# A minibinder along the first strand of 2-hydroxymuconate tautomerase

Just after the initial methionine of bacterial 2-hydroxymuconate tautomerase sits a proline, the catalytic base of the mature enzyme. Our site runs from this proline along the first strand and takes in the neighbouring helices.

The target sequence is: MPVITLEITPLTMKQKKELVEQISDIAARITDIPKSGFYVYIKENSTENIGVGGKLVNELAPHNALKILEIQREK

The starting minibinder, 94 residues long, is: SIDYYLDIDVDIDEDNGKLILDLIEPDFDIPILFFTVNSLGASDKSDWRIAIELLKLIGKIFAKEIYEEGNYLYIIFEVDGDDYLATFNKDDHN

Folding the sequences together gives this model.
Amino acid sequence: MPVITLEITPLTMKQKKELVEQISDIAARITDIPKSGFYVYIKENSTENIGVGGKLVNELAPHNALKILEIQREK
Amino acid sequence: SIDYYLDIDVDIDEDNGKLILDLIEPDFDIPILFFTVNSLGASDKSDWRIAIELLKLIGKIFAKEIYEEGNYLYIIFEVDGDDYLATFNKDDHN
């Protein structure tokens, strides 16, 4: 079975539901593999769980760009 | 006006059926997100199309604005009043 893994900063449940649905739709449409054949894994990594150069990201510098994916869009 | 820039990096290993798509904050070289796509060996040429559609999906969910002009995809994110621009050349798959 095909596997798609997204590694990303923490998300809301609404964002995760949308990502799982749409990633599966995209993959199935392009590959002609049935949508039910895809596994989608979301691996959330907070800055306390990401290391760069032997230091955790939350120790180096909090950065506003890392908040980009935490901003929830409402429609 | 654009306050900051983000990098988009796509690495396609067609021989091993692997696609990696990264959205990167360049000042600290920290990936904000990345996709790893394995076991899609039905068509290696479809990997680039998947990368483009995944970028569009990221823009749909997270961006302030997303648009296309010519061969480029533009995605603008807003965080705390600052605009961050990511650009991607859809024909730059080589």
């Amino acid at each position: 079975m095909p596997v798609i893994t997204l590694e990303i900063t923490p998300l809301t449940m609404k964002q995760k539901k949308e990502l799982v649905e749409q990633i599966s739709d995209i993959a199935a449409r392009i590959t002609d593999i049935p949508k039910s054949g895809f596994y989608v894994y979301i691996k959330e990594n907070s800055t306390e769980n990401i290391g760069v150069g032997g230091k955790l990201v939350n120790e180096l510098a909090p950065h506003n760009a890392l908040k980009i994916l935490e901003i929830q869009r409402e429609k | 006006s654009i306050d900051y820039y983000l990098d988009i990096d796509v690495d396609i290993d067609e021989d091993n059926g692997k696609l990696i798509l990264d959205l990167i904050e360049p000042d600290f070289d920290i990936p904000i997100l990345f996709f790893t796509v394995n076991s899609l060996g039905a068509s290696d040429k479809s990997d680039w199309r998947i990368a483009i559609e995944l970028l569009k999906l990221i823009g749909k969910i997270f961006a302030k604005e997303i648009y296309e002009e010519g061969n480029y995809l533009y995605i603008i994110f807003e965080v705390d009043g600052d605009d961050y621009l990511a650009t991607f050349n859809k024909d730059d798959h080589n």

Every statement about binding here comes from a prediction, with structures and outcomes alike computed rather than measured. The binder's third strand pairs with target Val3, Thr5 and Glu7, its helix lies against the target's Gln15 to Ile30 stretch, and its other strands meet the helix around target Ile68. Each candidate is made from the best design so far, the parent, and compared with it.

## The paired strand and its flanks

The first candidate changes binder asparagine 38 to isoleucine and glutamate 53 to arginine. Asn38 makes a backbone hydrogen bond with target Val3, while Glu53 rests on target Ile26 and Ile30 and forms a salt bridge with Arg29. Predicted affinity falls sharply, and the binder can no longer be placed with confidence. Repulsion between the two arginines is a plausible cause, although the strand mutation may share the blame.

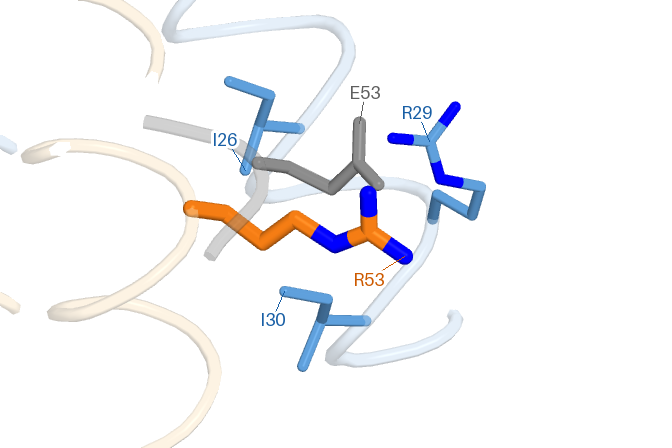
Binder glutamate 53 to arginine beside target Ile26, Arg29 and Ile30, with the old side chain gray, the new one orange and target residues blue. Only one of the repeated predictions is pictured each time, with dashes for its possible hydrogen bonds; only those that persist from model to model count as bonds in the text.

Next come leucine 33 to phenylalanine and valine 79 to histidine. Leu33 touches target Leu6, Ile8 and Leu69, and Val79 meets target Asn64, Lys67, Ile68 and Ile71. This candidate ranks lower. Phe33 keeps only Ile8, and His79 loses Asn64. Both largely aliphatic patches may fit rings less well, but the two effects cannot be separated.

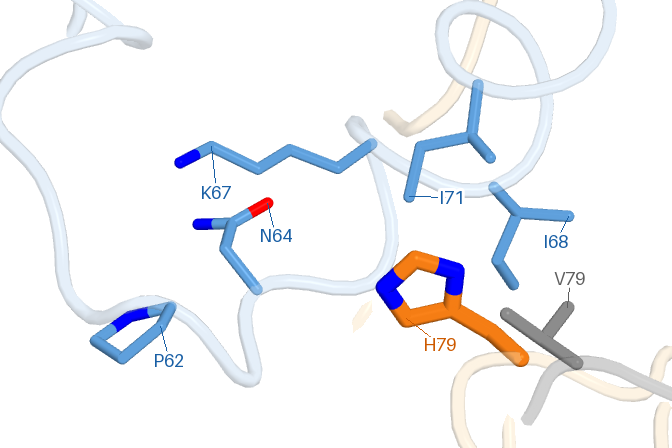
Valine 79 to histidine among target Asn64, Lys67, Ile68 and Ile71.

Phenylalanine 35 to valine is paired with aspartate 82 to tyrosine. Phe35 spans the target's strand and helix at Leu6 and Ile23, whereas Asp82 has no lasting contact. The modelled interface deteriorates badly, leaving no reliable arrangement to inspect. Valine may be too short to fill that space, though a cost from Tyr82 remains possible.

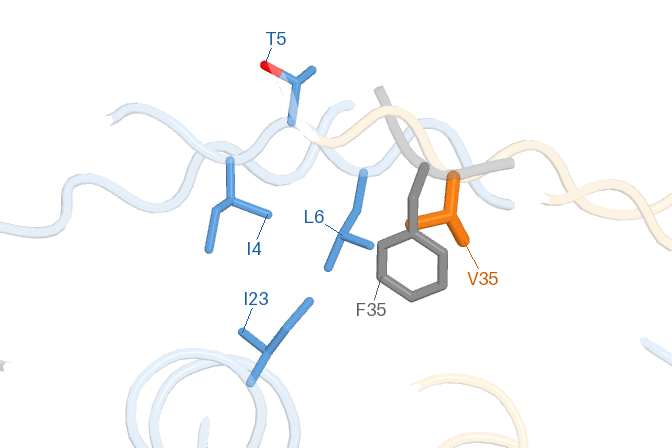
Phenylalanine 35 to valine near target Ile4, Thr5, Leu6 and Ile23.

Another candidate combines isoleucine 32 to tyrosine with phenylalanine 35 to tyrosine. Ile32 lies against target Ala65, Leu66 and Leu69, and Phe35 against Leu6 and Ile23. The pair is predicted to impair binding severely, and the binder's placement becomes uncertain. Crowding at position 32 or a hydroxyl buried among hydrocarbon at 35 could be responsible.

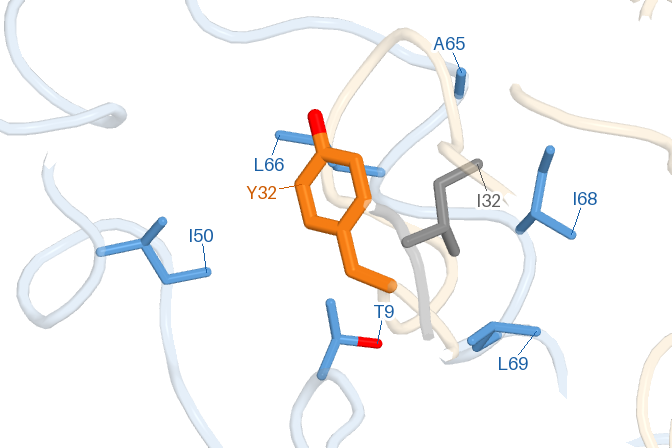
Isoleucine 32 to tyrosine, overlaid on the parent's pose, near target Ala65, Leu66 and Leu69.

Phenylalanine 62 to isoleucine alters a binder helix residue that reaches target Ile8, Leu11, Gln15 and Leu69. The candidate ranks far lower, with no dependable model of the complex. Hydrophobicity alone seems insufficient here: isoleucine branches next to the backbone, which may suit neither the helix nor the pocket.

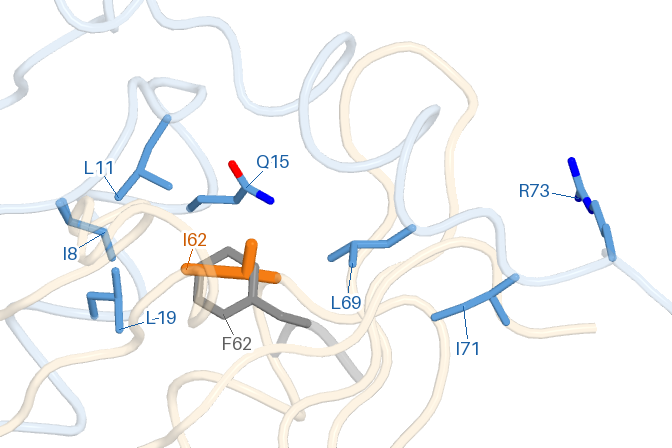
Phenylalanine 62 to isoleucine among target Ile8, Leu11, Gln15 and Leu69.

## Both ends of the strand and the start of the binder's helix

Phenylalanine 34 to arginine changes a residue that lies against target Glu7 and shares a backbone hydrogen bond with it. Predicted affinity rises substantially, and this candidate becomes the parent. Arg34 keeps both interactions. Elsewhere, binder Tyr4, Glu25 and Phe28 pick up target Asn64, Ile68 and Leu66 respectively, while Ile32 loses target Ala65 and Phe62 loses target Leu69. A polar side chain is probably a better neighbour for glutamate than a phenyl ring. Opposite charge may help too, although no salt bridge appears.

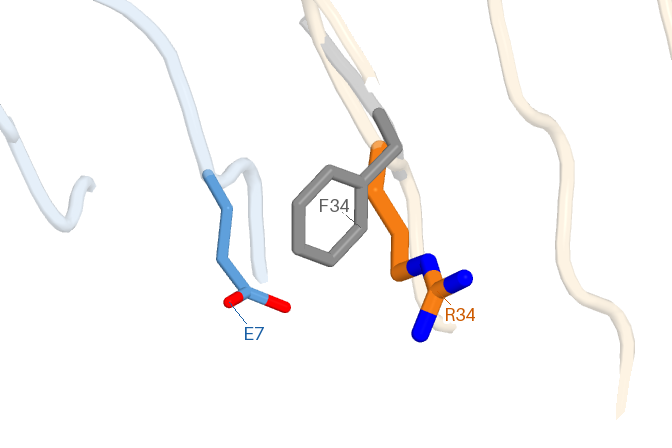
Phenylalanine 34 to arginine opposite target Glu7.

Aspartate 44 to serine removes a charge from a helix position with no consistent target contact. The mutation is predicted to be harmless, but brings no gain and is not kept. Serine makes no lasting contact either, which probably explains the indifference.

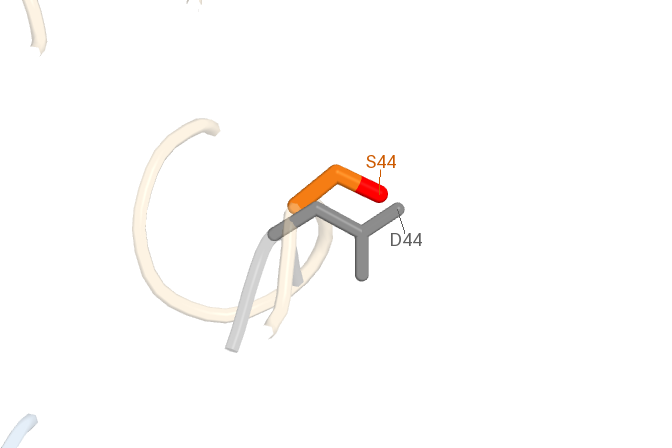
Aspartate 44 to serine, with no target residue near enough to draw.

Serine 39 to isoleucine comes together with aspartate 47 to leucine. Ser39 only grazes target Met1 and Pro2, and Asp47, in the helix, has no regular partner on the target. Together they are predicted to improve binding, and both join Arg34 in the new parent. Ile39 nestles against target Pro2, Thr31 and Phe38, while Leu47 remains unengaged. Farther away, binder Ile30 gains contacts with target Val57 and Leu66, Glu25 trades target Ile68 for His63, and binder Tyr4 and Leu6 lose contacts. Covering the nonpolar patch by the proline is the likeliest explanation, but neither mutation is tested alone.

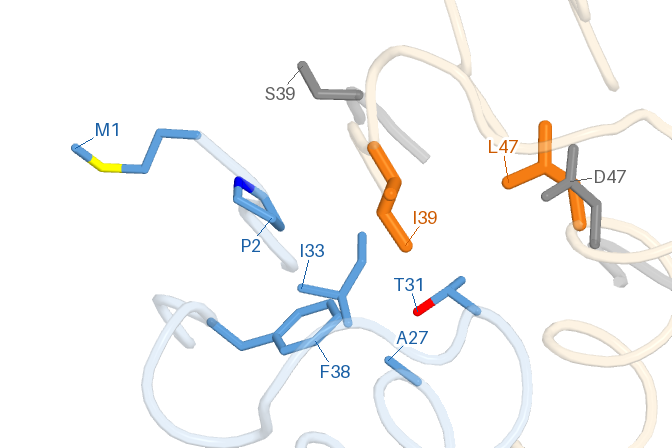
Serine 39 to isoleucine and aspartate 47 to leucine, with target Met1, Pro2, Thr31 and Phe38.

## The helix face and the loops

Phenylalanine 62 to leucine replaces a ring that, in this parent, touches target Ile8, Leu11 and Gln72. Predicted affinity holds steady, and the parent stays. Leu62 only brushes target Ile8, Leu11, Gln15 and Ile71, so the ring appears dispensable. Leucine branches farther from the backbone than isoleucine and may fit the helix better, though the two are tested in different parents.

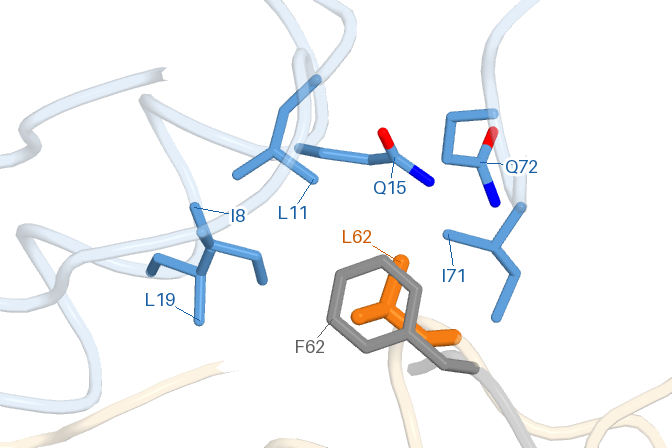
Phenylalanine 62 to leucine near target Ile8, Leu11, Gln15, Ile71 and Gln72.

Next door, isoleucine 61 to leucine reshapes a side chain resting on target Glu18 and Leu19. The candidate ranks level with the parent and is set aside. Leu61 keeps both partners, suggesting that either isomer can cover this surface.

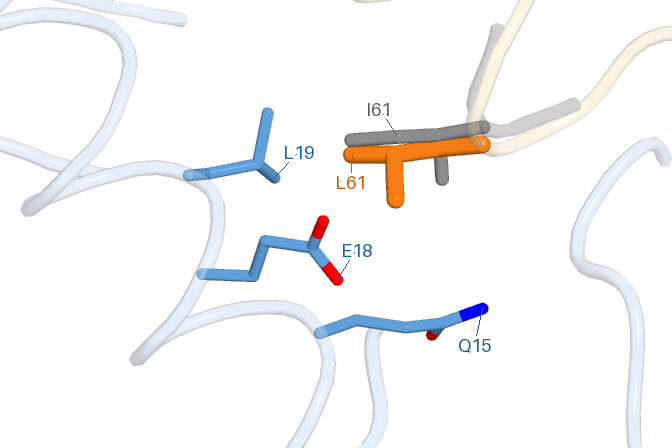
Isoleucine 61 to leucine against target Gln15, Glu18 and Leu19.

Glutamate 25 to threonine is combined with phenylalanine 28 to isoleucine. Glu25, on the second strand, touches target His63 and Ala65, and the loop residue Phe28 skims target Val52 and His63. The pair is predicted to be harmless, and neither is retained. Thr25 now meets target Leu69 and Ile28 meets Leu66, but binder Ile30 and Pro31 give up earlier contacts. Gains and losses may cancel.

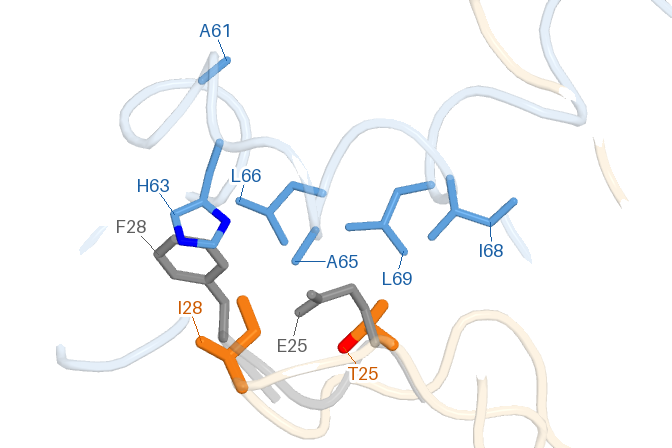
Glutamate 25 to threonine and phenylalanine 28 to isoleucine, near target His63, Ala65, Leu66 and Leu69.

The next candidate takes leucine 57 to isoleucine and aspartate 80 to asparagine. Leu57 sits among target Leu19, Gln22, Ile23 and Ile26, while Asp80 forms a salt bridge from its loop to target Lys67. The ranking hardly moves, so the parent stands. Ile57 loses Leu19, and Asn80 merely grazes target Asn64. The bridge from binder Lys60 to target Glu18 also disappears, suggesting that neither ion pair contributes much.

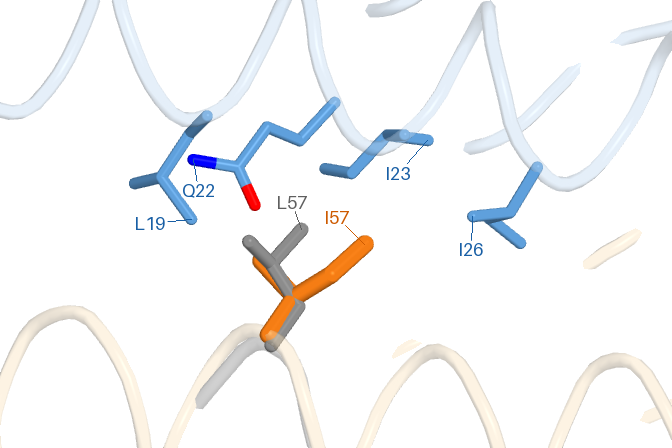
Leucine 57 to isoleucine facing target Leu19, Gln22, Ile23 and Ile26.

## The strand's polar face and the rim

Arginine 34 to histidine revisits the backbone partner of target Glu7. Predicted affinity is essentially unchanged, and arginine stays. His34 preserves the hydrogen bond and lies against the glutamate. Since histidine is mostly uncharged at neutral pH, polarity may matter more here than a full positive charge.

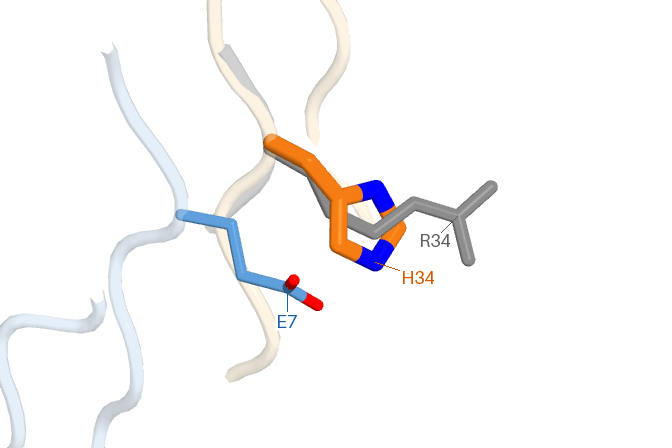
Arginine 34 to histidine opposite target Glu7.

Phenylalanine 28 to aspartate puts a charge where the ring lightly touches target Val52 and His63. The modelled interface neither improves nor deteriorates, and the mutation is dropped. Asp28 still skims Val52, while binder Ile30 loses target Val57. Tolerance of such different chemistry suggests that this loop position bears little load.

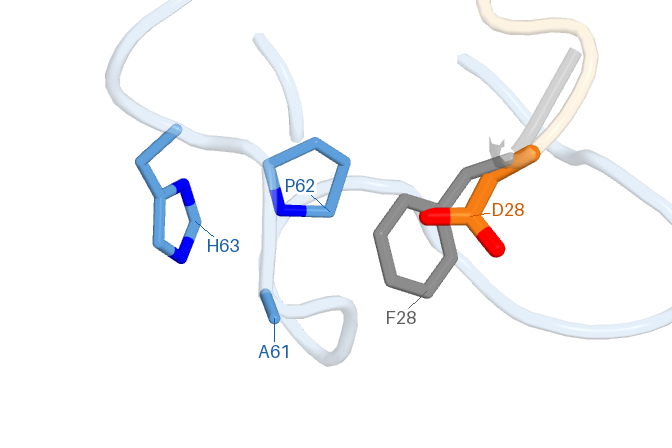
Phenylalanine 28 to aspartate near target Ala61, Pro62 and His63.

Aspartate 82 to glutamate lengthens a side chain on the sixth strand that has no persistent target contact. This candidate ranks alongside the parent without replacing it. Glu82 just reaches target Asn64, presumably too lightly to matter.

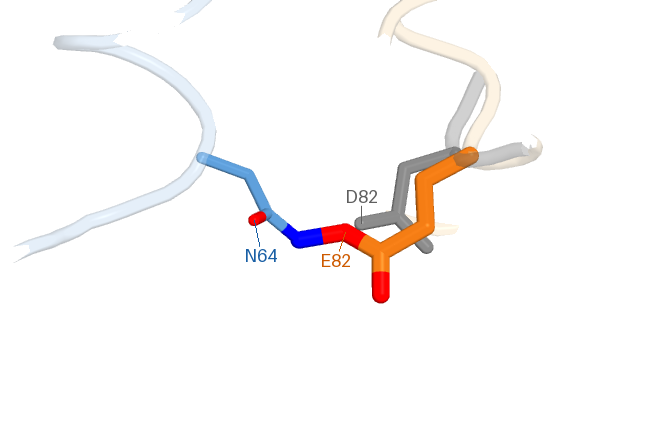
Aspartate 82 to glutamate beside target Asn64.

Lysine 60 to tyrosine accompanies phenylalanine 62 to tyrosine. Lys60 pairs with the charge of target Glu18, and Phe62 contacts target Ile8, Leu11 and Gln72. Predicted binding stays about the same, and the parent is retained. Tyr60 only brushes Glu18, while Tyr62 keeps the old ring's partners and adds target Ile71. There seems to be room for a hydroxyl at 62, and the salt bridge again looks optional.

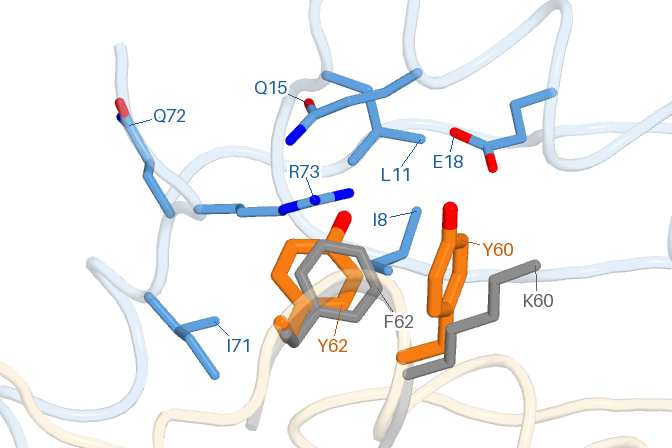
Lysine 60 to tyrosine and phenylalanine 62 to tyrosine, with target Ile8, Leu11, Glu18, Ile71 and Gln72.

Tyrosine 84 to isoleucine removes a ring lying on target Ala65 and Ile68. The mutation is predicted to be harmless and is not carried forward. Ile84 touches both residues only faintly, so close packing here is probably unnecessary, or is offset by shifts such as binder Tyr4 meeting target Asn64.

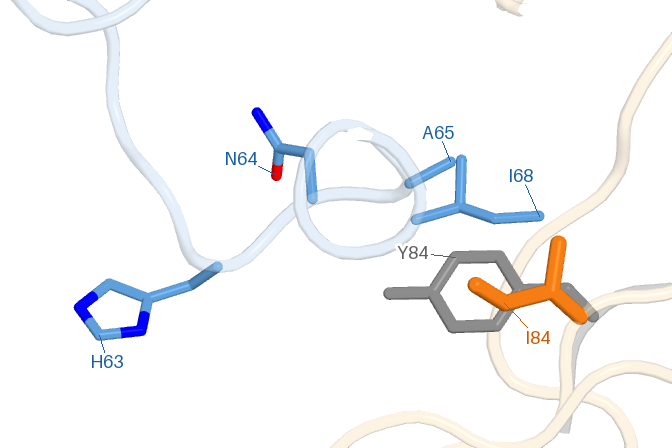
Tyrosine 84 to isoleucine near target His63, Asn64, Ala65 and Ile68.

Aspartate 29 to asparagine is tried with aspartate 82 to glutamate. Asp29 makes a glancing contact with target Val52, and Asp82 has no stable partner. Predicted affinity shows no clear change. Neither new side chain engages the target consistently, as would fit two peripheral positions.

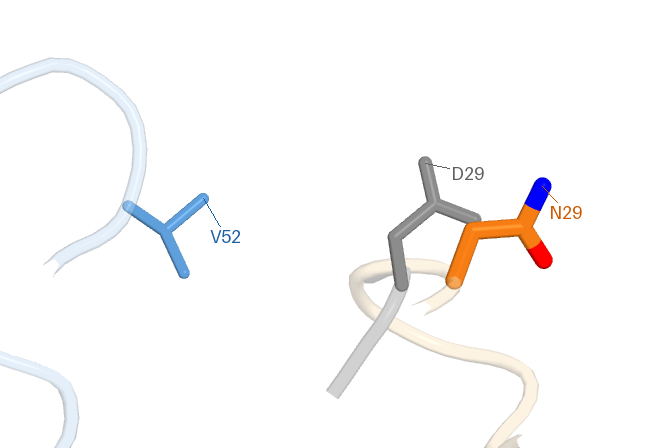
Aspartate 29 to asparagine beside target Val52.

## The whole interface

The best design carries phenylalanine 34 to arginine, serine 39 to isoleucine and aspartate 47 to leucine. It ranks far higher than the start, and its interface is predicted with confidence.

Its sequence is: SIDYYLDIDVDIDEDNGKLILDLIEPDFDIPILRFTVNILGASDKSLWRIAIELLKLIGKIFAKEIYEEGNYLYIIFEVDGDDYLATFNKDDHN

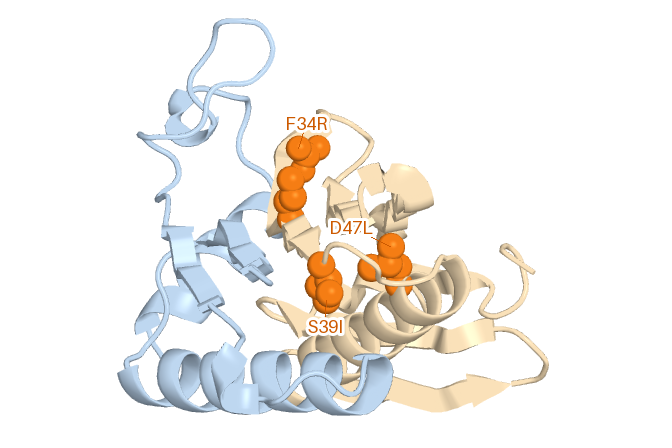
The final complex, with the target pale blue, the binder pale orange and side chains that differ from the start as orange spheres.

The predictions favor a binder strand whose positions 34, 36 and 38 pair through the backbone with target Glu7, Thr5 and Val3. Along it, they prefer arginine or histidine at 34, phenylalanine at 35 against target Leu6 and Ile23, and isoleucine at 39 beside target Pro2, though the evidence for 35 and 39 comes from paired mutations. The binder's helix supplies hydrophobic cover for the target's helix, with leucine or isoleucine accepted at 57 and 61, and position 62 takes phenylalanine, tyrosine or leucine near target Ile8. The rim positions 25, 28, 29 and 84 are forgiving, and the salt bridges from 60 and 80 appear dispensable.

The predictions argue against isoleucine at 62 and phenylalanine at 34. With less certainty about the individual culprits, they also disfavor arginine at 53 facing target Arg29, isoleucine at 38, valine or tyrosine at 35, tyrosine at 82, and rings in place of the aliphatic side chains at 32, 33 and 79.